The surface covered by this nanobody, on an antitoxin SocA-like Panacea domain-containing protein, was largely helical, with hydrophobic patches set among polar and charged side chains. All structures and binding effects described here were computed, and none was measured.

Target sequence: MINAVKTYSVFEVADWFLNKEAMQPKKLQKLVYYVQAWGNALLDTTIINNTNFEAWASGPISPEMRDKYFEYGSNDIELNDNLIIIENKKVSNLLNSVWVTYGDKDYIELEALSKSEYPWKQARGMLKEGERSSNVILNEDMKEFYTSIYMEG

Starting nanobody, numbered sequentially along its chain: DVQLVESGGGLVQPGGSLRLSCAASGRTSSLSFIGWFRQAPGKAREFVVAITGTGRTSDAVSLEGRFTISRDNAKNTVYLQINSLRPEDTAVYYCASYRVYSGIILVSDDFIDYWGQGTLVTVSS

Modelled complex:
């Protein structure tokens, strides 16, 4: 079946959240992860087309975002004044849904939440807590888990 | 059985301001999220702004912060303050409420359980 949903770069999605608030890279990472995760479940689409999220000890991490924002350390990335327009209604609704759901959580809470969920745990496999990893969190596992949460109601 | 009643619409001049109200009644304890949508003549209904039970807000980025939502939990009423009104803001504004699905709050008109009847805002040119 041909999917009509447009896909976006990880940086377009990140900038959309930075239109909303300045935030630390580690929080931004989690918000962007949840866009991919729920996009797989709700839209049957890998919305973000240029990254794979990896199962780091600190939760899901996009290496591309890590590289772009590493200089910020623990400092906030500034608010982005360049307005990002997401013309696809389904994707815009997804971004707003993620923002309303997760946006008031701090990075500690988001890290704990994402590490409690099947997709990250599955990619960790037998690794010990704190062990470093670049294992890829599978989009199929995201779709399975977040669909199961949504469908259970 | 939830009822949503909008009020506060009317005719305003460009640059002016309006405050819309949405009073919720009935079985409101199951509601976690109330928002505003609008429908301009000849256009699809679009998301404007929402507020959660905890006070988190989200708005459409294209509105450039001109729309502010607030909540009075004691009155089960949500307010929409619209500032710097432009002719393109002319629309019927709908209050909408939505139950939280497990794990995510979906801000899509496809997932709205309760709609108000709408209140017309007209911005003269």
């Amino acid at each position: 079946m041909i999917n009509a949903v447009k896909t976006y770069s990880v940086f377009e999605v990140a900038d959309w959240f930075l239109n909303k608030e300045a935030m630390q890279p580690k929080k931004l990472q989690k918000l962007v992860y949840y866009v991919q995760a729920w996009g797989n479940a709700l839209l049957d689409t890998t919305i973000i087309n240029n990254t794979n999220f990896e199962a780091w000890a600190s939760g899901p991490i996009s290496p591309e975002m890590r590289d772009k924002y590493f200089e910020y350390g623990s400092n906030d990335i500034e608010l982005n004044d360049n307005l990002i327009i997401i013309e696809n209604k389904k994707v815009s609704n997804l971004l707003n849904s993620v923002w309303v759901t997760y946006g008031d959580k701090d990075y500690i809470e988001l890290e704990a939440l994402s590490k409690s969920e099947y997709p990250w745990k599955q990619a960790r496999g037998m690794l010990k807590e704190g062990e470093r990893s670049s294992n890829v969190i599978l989009n199929e596992d995201m779709k399975e888990f977040y669909t199961s949460i949504y469908m259970e109601g | 059985d939830v009822q949503l009643v909008e009020s506060g619409g009317g005719l305003v001049q460009p640059g002016g301001s309006l405050r819309l109200s949405c009073a919720a009644s009935g079985r409101t304890s199951s509601l976690s999220f109330i928002g505003w949508f609008r429908q301009a003549p000849g256009k699809a209904r679009e998301f404007v702004v929402a507020i959660t039970g905890t006070g988190r807000t989200s708005d459409a980025v294209s509105l450039e912060g001109r729309f502010t939502i607030s909540r009075d939990n004691a009155k089960n009423t949500v307010y929409l303050q619209i500032n710097s009104l432009r002719p393109e803001d002319t629309a019927v504004y709908y209050c909408a409420s939505y139950r939280v699905y497990s794990g995510i709050i979906l801000v899509s008109d496809d997932f709205i359980d309760y709609w108000g009847q709408g209140t017309l805002v007209t911005v003269s040119s």

The binder's CDR3 loop lay against target residues Asn93 to Thr101, hydrogen-bonding through its backbone, and also reached target Trp38, Lys89 and Tyr150. CDR2 made polar contacts with target Lys20, Glu21 and Asn96. Each mutant was made from, and compared with, the best binder so far, called the working design.

The predicted grip of the Ile105His/Val107Asp mutant on the target loosened greatly. Binder Ile105 had rested on target Val100, and binder Val107 on target Asn93, Asn96 and Ser97. The mutant could not be placed reliably, but polar replacements plausibly suited these close-packed positions poorly.

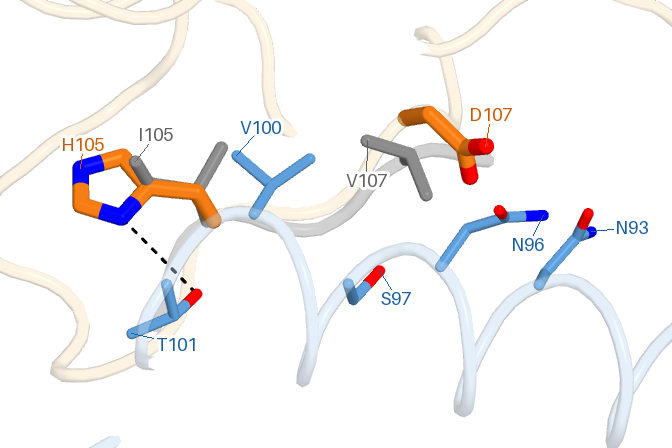
Ile105His/Val107Asp by target Asn93, Ser97 and Val100, with old side chains gray, new ones orange and target residues blue. Throughout, dashed lines are the polar contacts of just the one model drawn; a bond that most other predictions lack is treated as absent in the text.

Bearing Ser58Arg in CDR2, the binder was predicted to bind less strongly. The serine had hydrogen-bonded to target Asn96. No dependable structure emerged, so it remained an inference that arginine was too long to take its place.

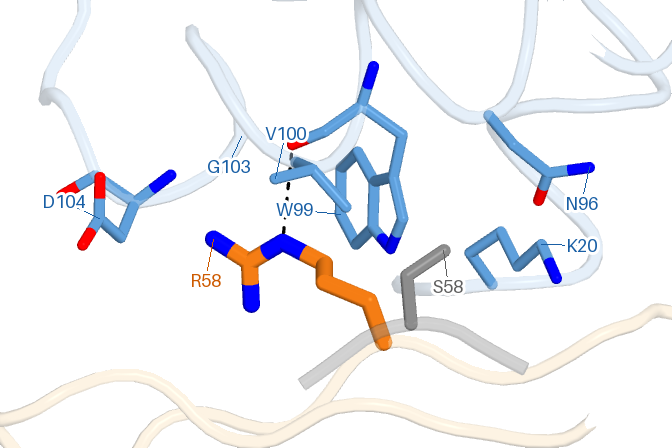
Ser58Arg by target Lys20, Asn96 and Trp99.

With Ser58Asn/Tyr101Leu, the modeled complex seemed more loosely bound. The serine's bond to target Asn96 and the tyrosine's packing against target Tyr150 were both at stake, and the mutant's uncertain placement left the cause unresolved.

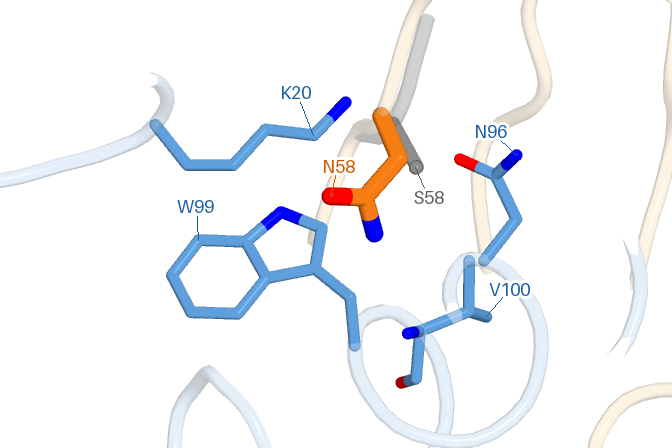
Ser58Asn, laid onto the earlier design's pose, by target Lys20 and Asn96.

The Ser102Gly/Ser108Asp pair was modeled in CDR3, and it appeared to enhance binding. Glycine only brushed target Ile149 and Gly153, where serine had packed. Binder Asp108 kept its predecessor's contact with target Asn93, adding a hydrogen bond to it and a salt bridge to target Lys90, which binder Asp110 now engaged too. Charge pairing seemed the likelier benefit, and both mutations entered the working design.

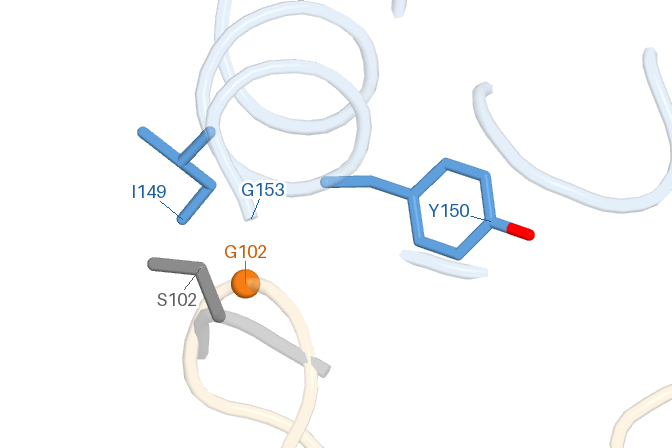
Ser102Gly by target Ile149, Tyr150 and Gly153.

Calculations indicated that Arg56Tyr/Asp108Asn disfavored complex formation. In CDR2, tyrosine preserved the arginine's packing but exchanged salt bridges with target Glu21 and Asp104 for a hydrogen bond to Glu21. Asparagine merely rested on target Asn93, and the bridges to target Lys90 disappeared. Removing either complementary charge could have contributed.

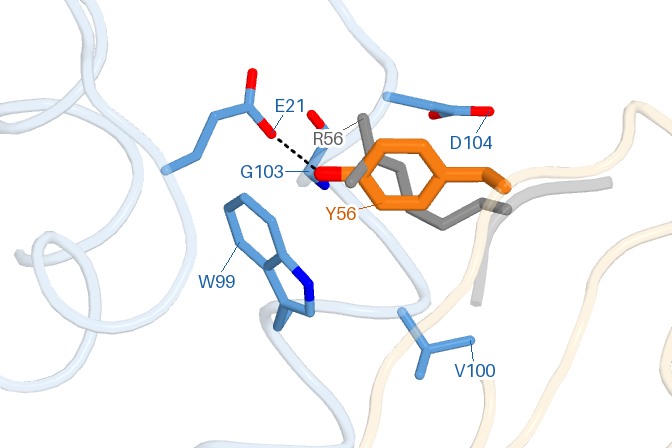
Arg56Tyr by target Glu21, Trp99 and Asp104.

The computed grip of the Val107Met/Asp108Gln mutant loosened. Methionine retained the backbone bond to target Ser97 while its packing shifted from target Asn93 toward Val100. Glutamine touched target Asn93 without bonding to it, and target Lys90 again lost its acidic partners, a plausible source of the decline.

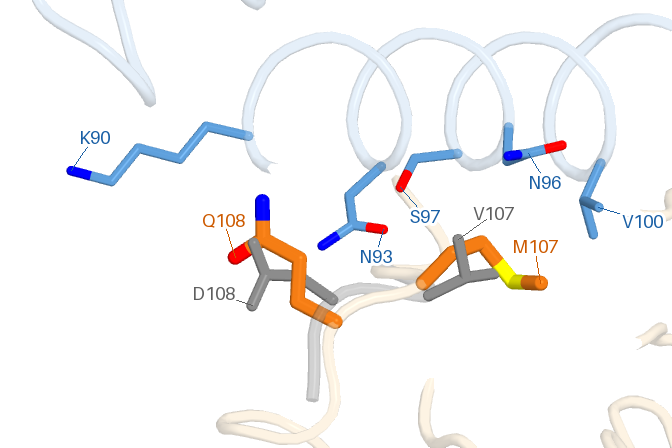
Val107Met/Asp108Gln by target Lys90, Asn93, Ser97 and Val100.

Bearing Tyr101Leu alone, the binder was expected to bind with about the same strength. Leucine lay against target Tyr150 as tyrosine had, suggesting that an aromatic ring was unnecessary. This also cast suspicion on Ser58Asn in the earlier pair, although the background had since changed. The leucine was not kept.

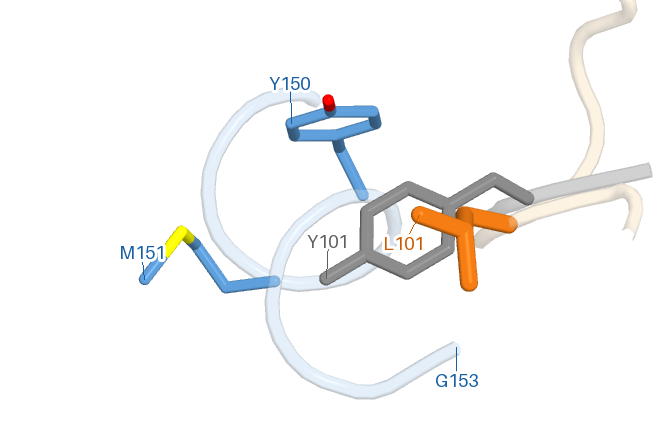
Tyr101Leu by target Tyr150, Met151 and Gly153.

With Gly102Val/Asp108Glu, the predicted complex seemed more loosely bound. Valine settled against target Ile149, while binder Tyr101 lost its packing with target Tyr150, as did binder Val107 with target Ser97. Glutamate kept the hydrogen bond to target Asn93, yet the bridges to target Lys90 vanished. Side-chain length, as well as charge, apparently mattered for that pairing.

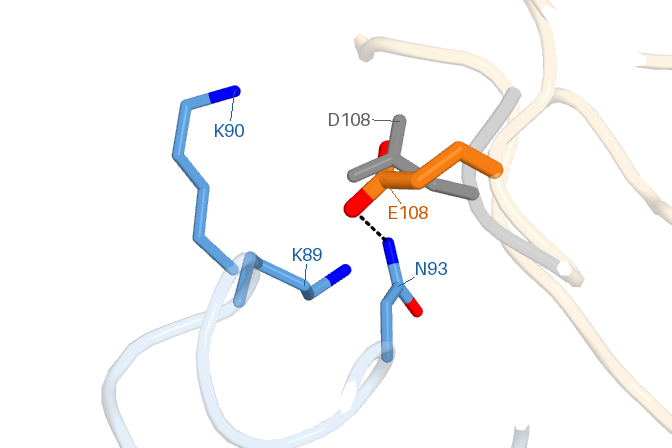
Asp108Glu by target Lys89, Lys90 and Asn93.

When Tyr101Phe/Val107Arg was modeled, it appeared to impair binding severely. No trustworthy arrangement of the complex was found. Since binder position 101 had tolerated leucine beside target Tyr150, the likelier cause was a long, charged arginine where a compact valine had fitted against target Asn93, Asn96 and Ser97.

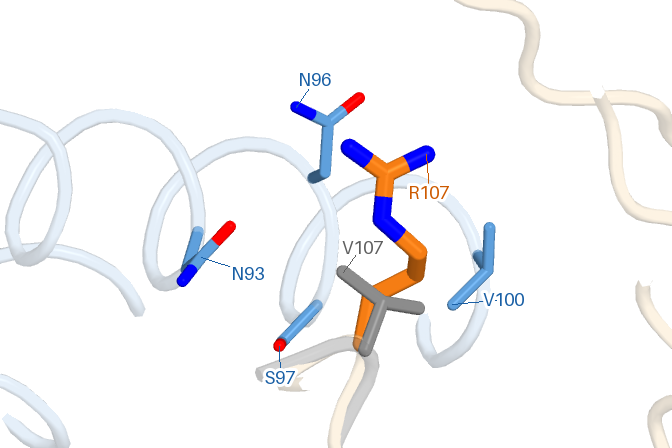
Val107Arg by target Asn93, Asn96, Ser97 and Val100.

By calculation, Ile105Asn/Asp108Leu disfavored association with the target. Asparagine kept the backbone bond to target Thr101 but gave up the hydrophobic contact with target Val100. Leucine leaned on target Leu42, Lys90 and Asn93, but could supply neither the aspartate's salt bridge nor its hydrogen bond. Binder Val61 also parted from target Trp16.

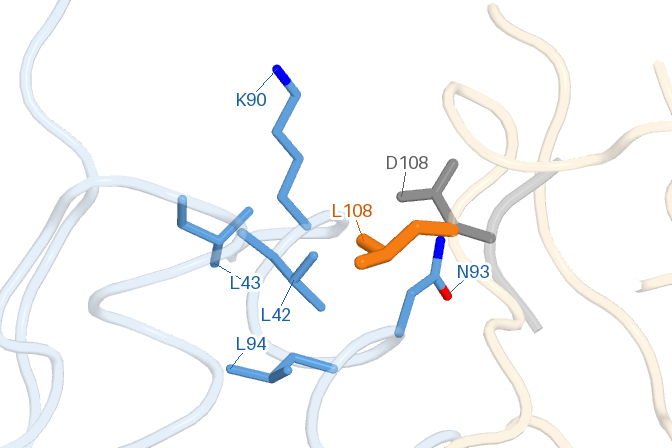
Asp108Leu by target Leu42, Lys90 and Asn93.

The modeled grip of the Asp59Glu/Ile104Val mutant loosened. The longer acid in CDR2 kept its backbone bond to target Lys20 but lost the salt bridge. The shorter valine still met target Trp38 and Thr101 but no longer reached Ser97. Each conservative change thus removed a contact, and either might have been responsible.

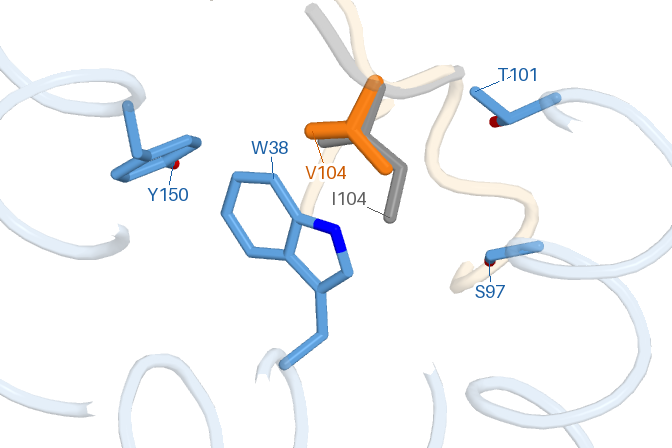
Ile104Val by target Trp38, Ser97 and Thr101.

Bearing Arg99Glu/Phe111Tyr in CDR3, the binder was predicted to bind more strongly. Neither residue at binder position 99 touched the target consistently, and tyrosine met target Tyr150 as phenylalanine had. Binder Thr52 gained contact with target Val100, while binder Val107 left target Asn93. These shifts did not clearly explain the gain. Both mutations were carried forward.

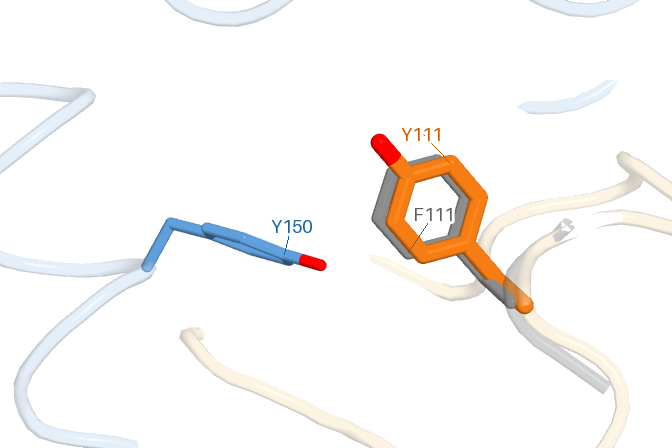
Phe111Tyr by target Tyr150.

With Gly102Ser, the computed complex seemed about as tightly bound. Both residues only grazed target Trp38, Ile149, Tyr150 and Gly153, and glycine stayed in the working design. This reversal suggested that the earlier gain from Ser102Gly/Ser108Asp had come mainly from the aspartate.

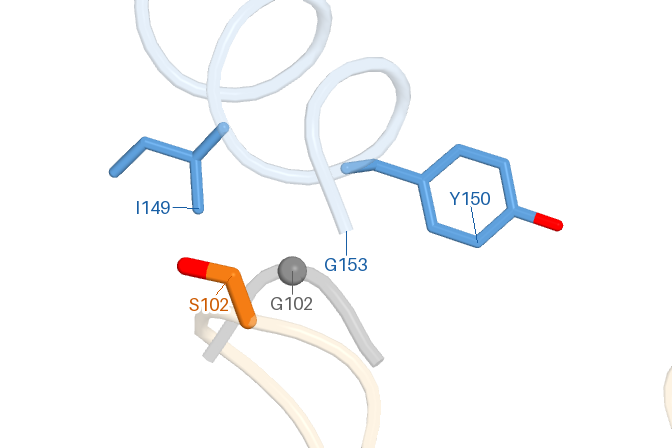
Gly102Ser by target Ile149, Tyr150 and Gly153.

Modeled together, Thr57Ile/Ile104Arg appeared to impair binding greatly. The CDR2 threonine had bonded through its backbone to target Trp99, and binder Ile104 had nestled among target Trp38, Ser97 and Thr101. Burying a charge there would probably be costly, but the mutant's position was too uncertain to show this, and neither mutation was tested alone.

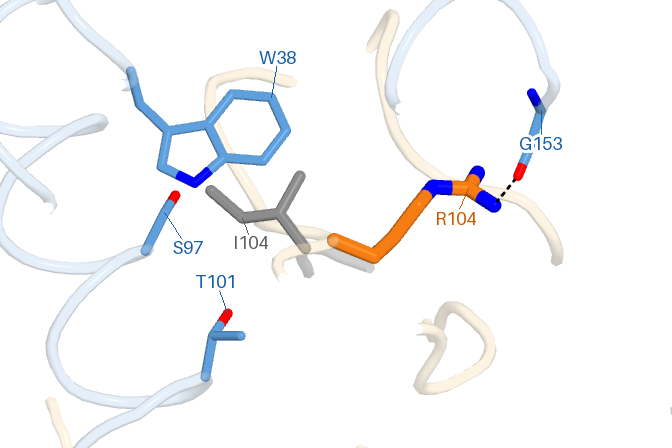
Ile104Arg by target Trp38, Ser97 and Thr101.

Calculations indicated that Val100Thr/Tyr101Thr in CDR3 favored complex formation. Binder position 100 made no lasting contact before or after. At binder position 101, tyrosine had touched target Tyr150 and Gly153, whereas threonine touched only Gly153 in this model. The contacts offered no reason for the improvement, and both threonines joined the working design.

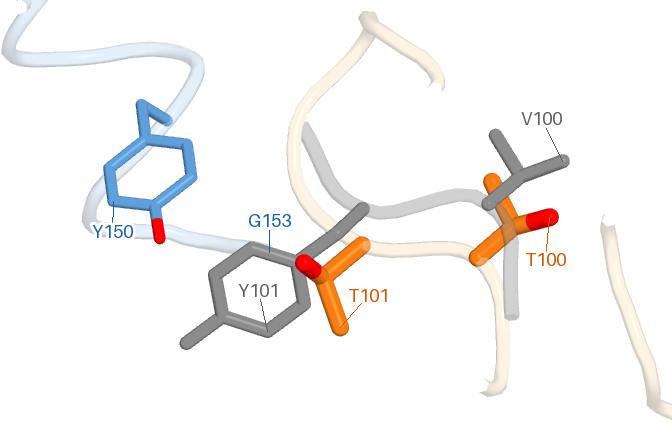
Val100Thr/Tyr101Thr by target Tyr150 and Gly153.

The predicted grip of the Tyr98Glu mutant tightened. Neither side chain at this CDR3 position made steady contact with the target, but binder Leu106 gained packing against target Leu42. An indirect effect on loop shape or overall charge was possible, though unproven. The glutamate was retained.

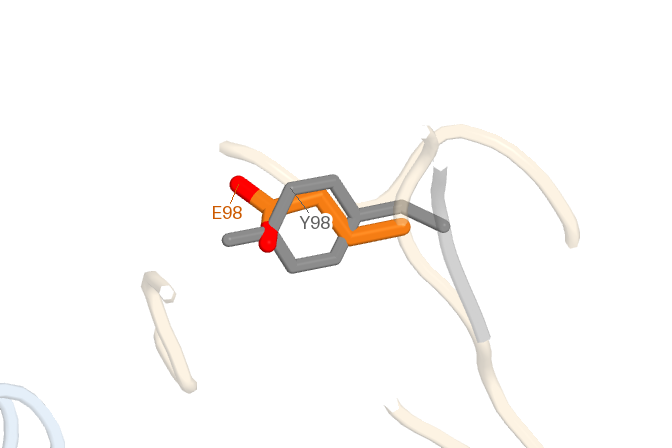
Tyr98Glu, with no target residue close enough to be drawn.

Bearing Ile105Tyr/Tyr111Trp, the binder was expected to bind far less strongly. The new tyrosine kept the backbone bonds to target Ser97 and Thr101 and still lay on target Val100, while tryptophan still met target Tyr150. Binder Thr52 lost contact with target Val100, and binder Glu64 reached target Leu83. The larger rings may have strained the fit, but the contacts did not explain so large a decline.

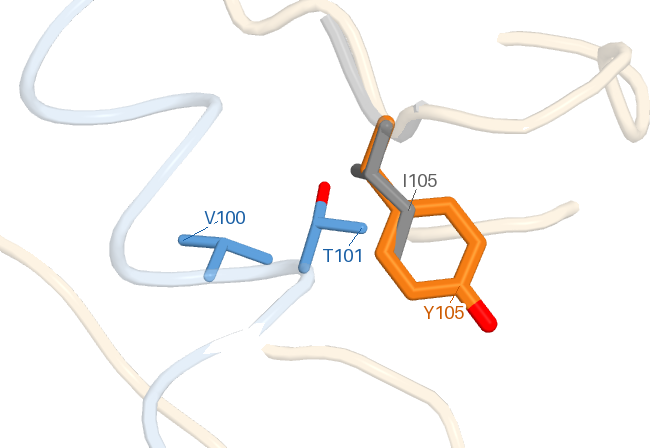
Ile105Tyr by target Val100 and Thr101.

With Leu106Ile/Tyr111Leu, the modeled complex seemed more loosely bound. Isoleucine preserved the contacts with target Leu42 and Tyr150, but the leucine at binder position 111 scarcely reached target Tyr150. Loss of aromatic packing was the more apparent explanation, although the altered branching at binder position 106 could have contributed.

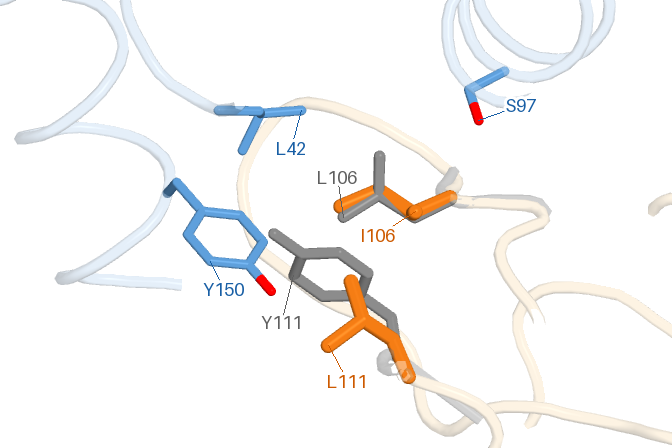
Leu106Ile/Tyr111Leu by target Leu42, Ser97 and Tyr150.

The best design overall carried Tyr98Glu/Arg99Glu/Val100Thr/Tyr101Thr/Ser102Gly/Ser108Asp/Phe111Tyr. It was predicted to bind far better than the starting nanobody, with a confidently modeled interface.

Final sequence: DVQLVESGGGLVQPGGSLRLSCAASGRTSSLSFIGWFRQAPGKAREFVVAITGTGRTSDAVSLEGRFTISRDNAKNTVYLQINSLRPEDTAVYYCASEETTGGIILVDDDYIDYWGQGTLVTVSS

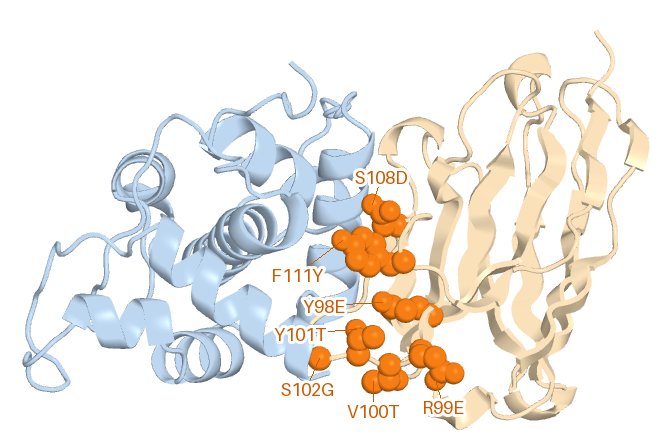
The whole final complex, with the target pale blue, the binder pale orange and side chains that differ from the start as orange spheres.

Taken together, the predictions favored an aliphatic CDR3 core, with binder Ile104 against target Trp38, Ile105 against target Val100, Leu106 against target Leu42 and Tyr150, and Val107 against target Asn96 and Ser97. Backbone bonds tied this stretch to target Ser97 and Thr101. Beside it they favored short acids, especially binder Asp108, which joined binder Asp110 at target Lys90 while binder Asp109 paired with target Lys89. An aromatic residue of tyrosine's size suited binder position 111, and glutamate helped at 98 without steady contact, whereas binder positions 101 and 102 allowed some variety.

In CDR2, the models favored keeping Arg56 for target Glu21, a small Ser58 for target Asn96, and Asp59 for target Lys20. The changes to avoid, mostly inferred from paired mutations, were charged, polar or bulky residues in the aliphatic core, larger residues at binder position 58, and neutralizing or lengthening the side chains that formed salt bridges.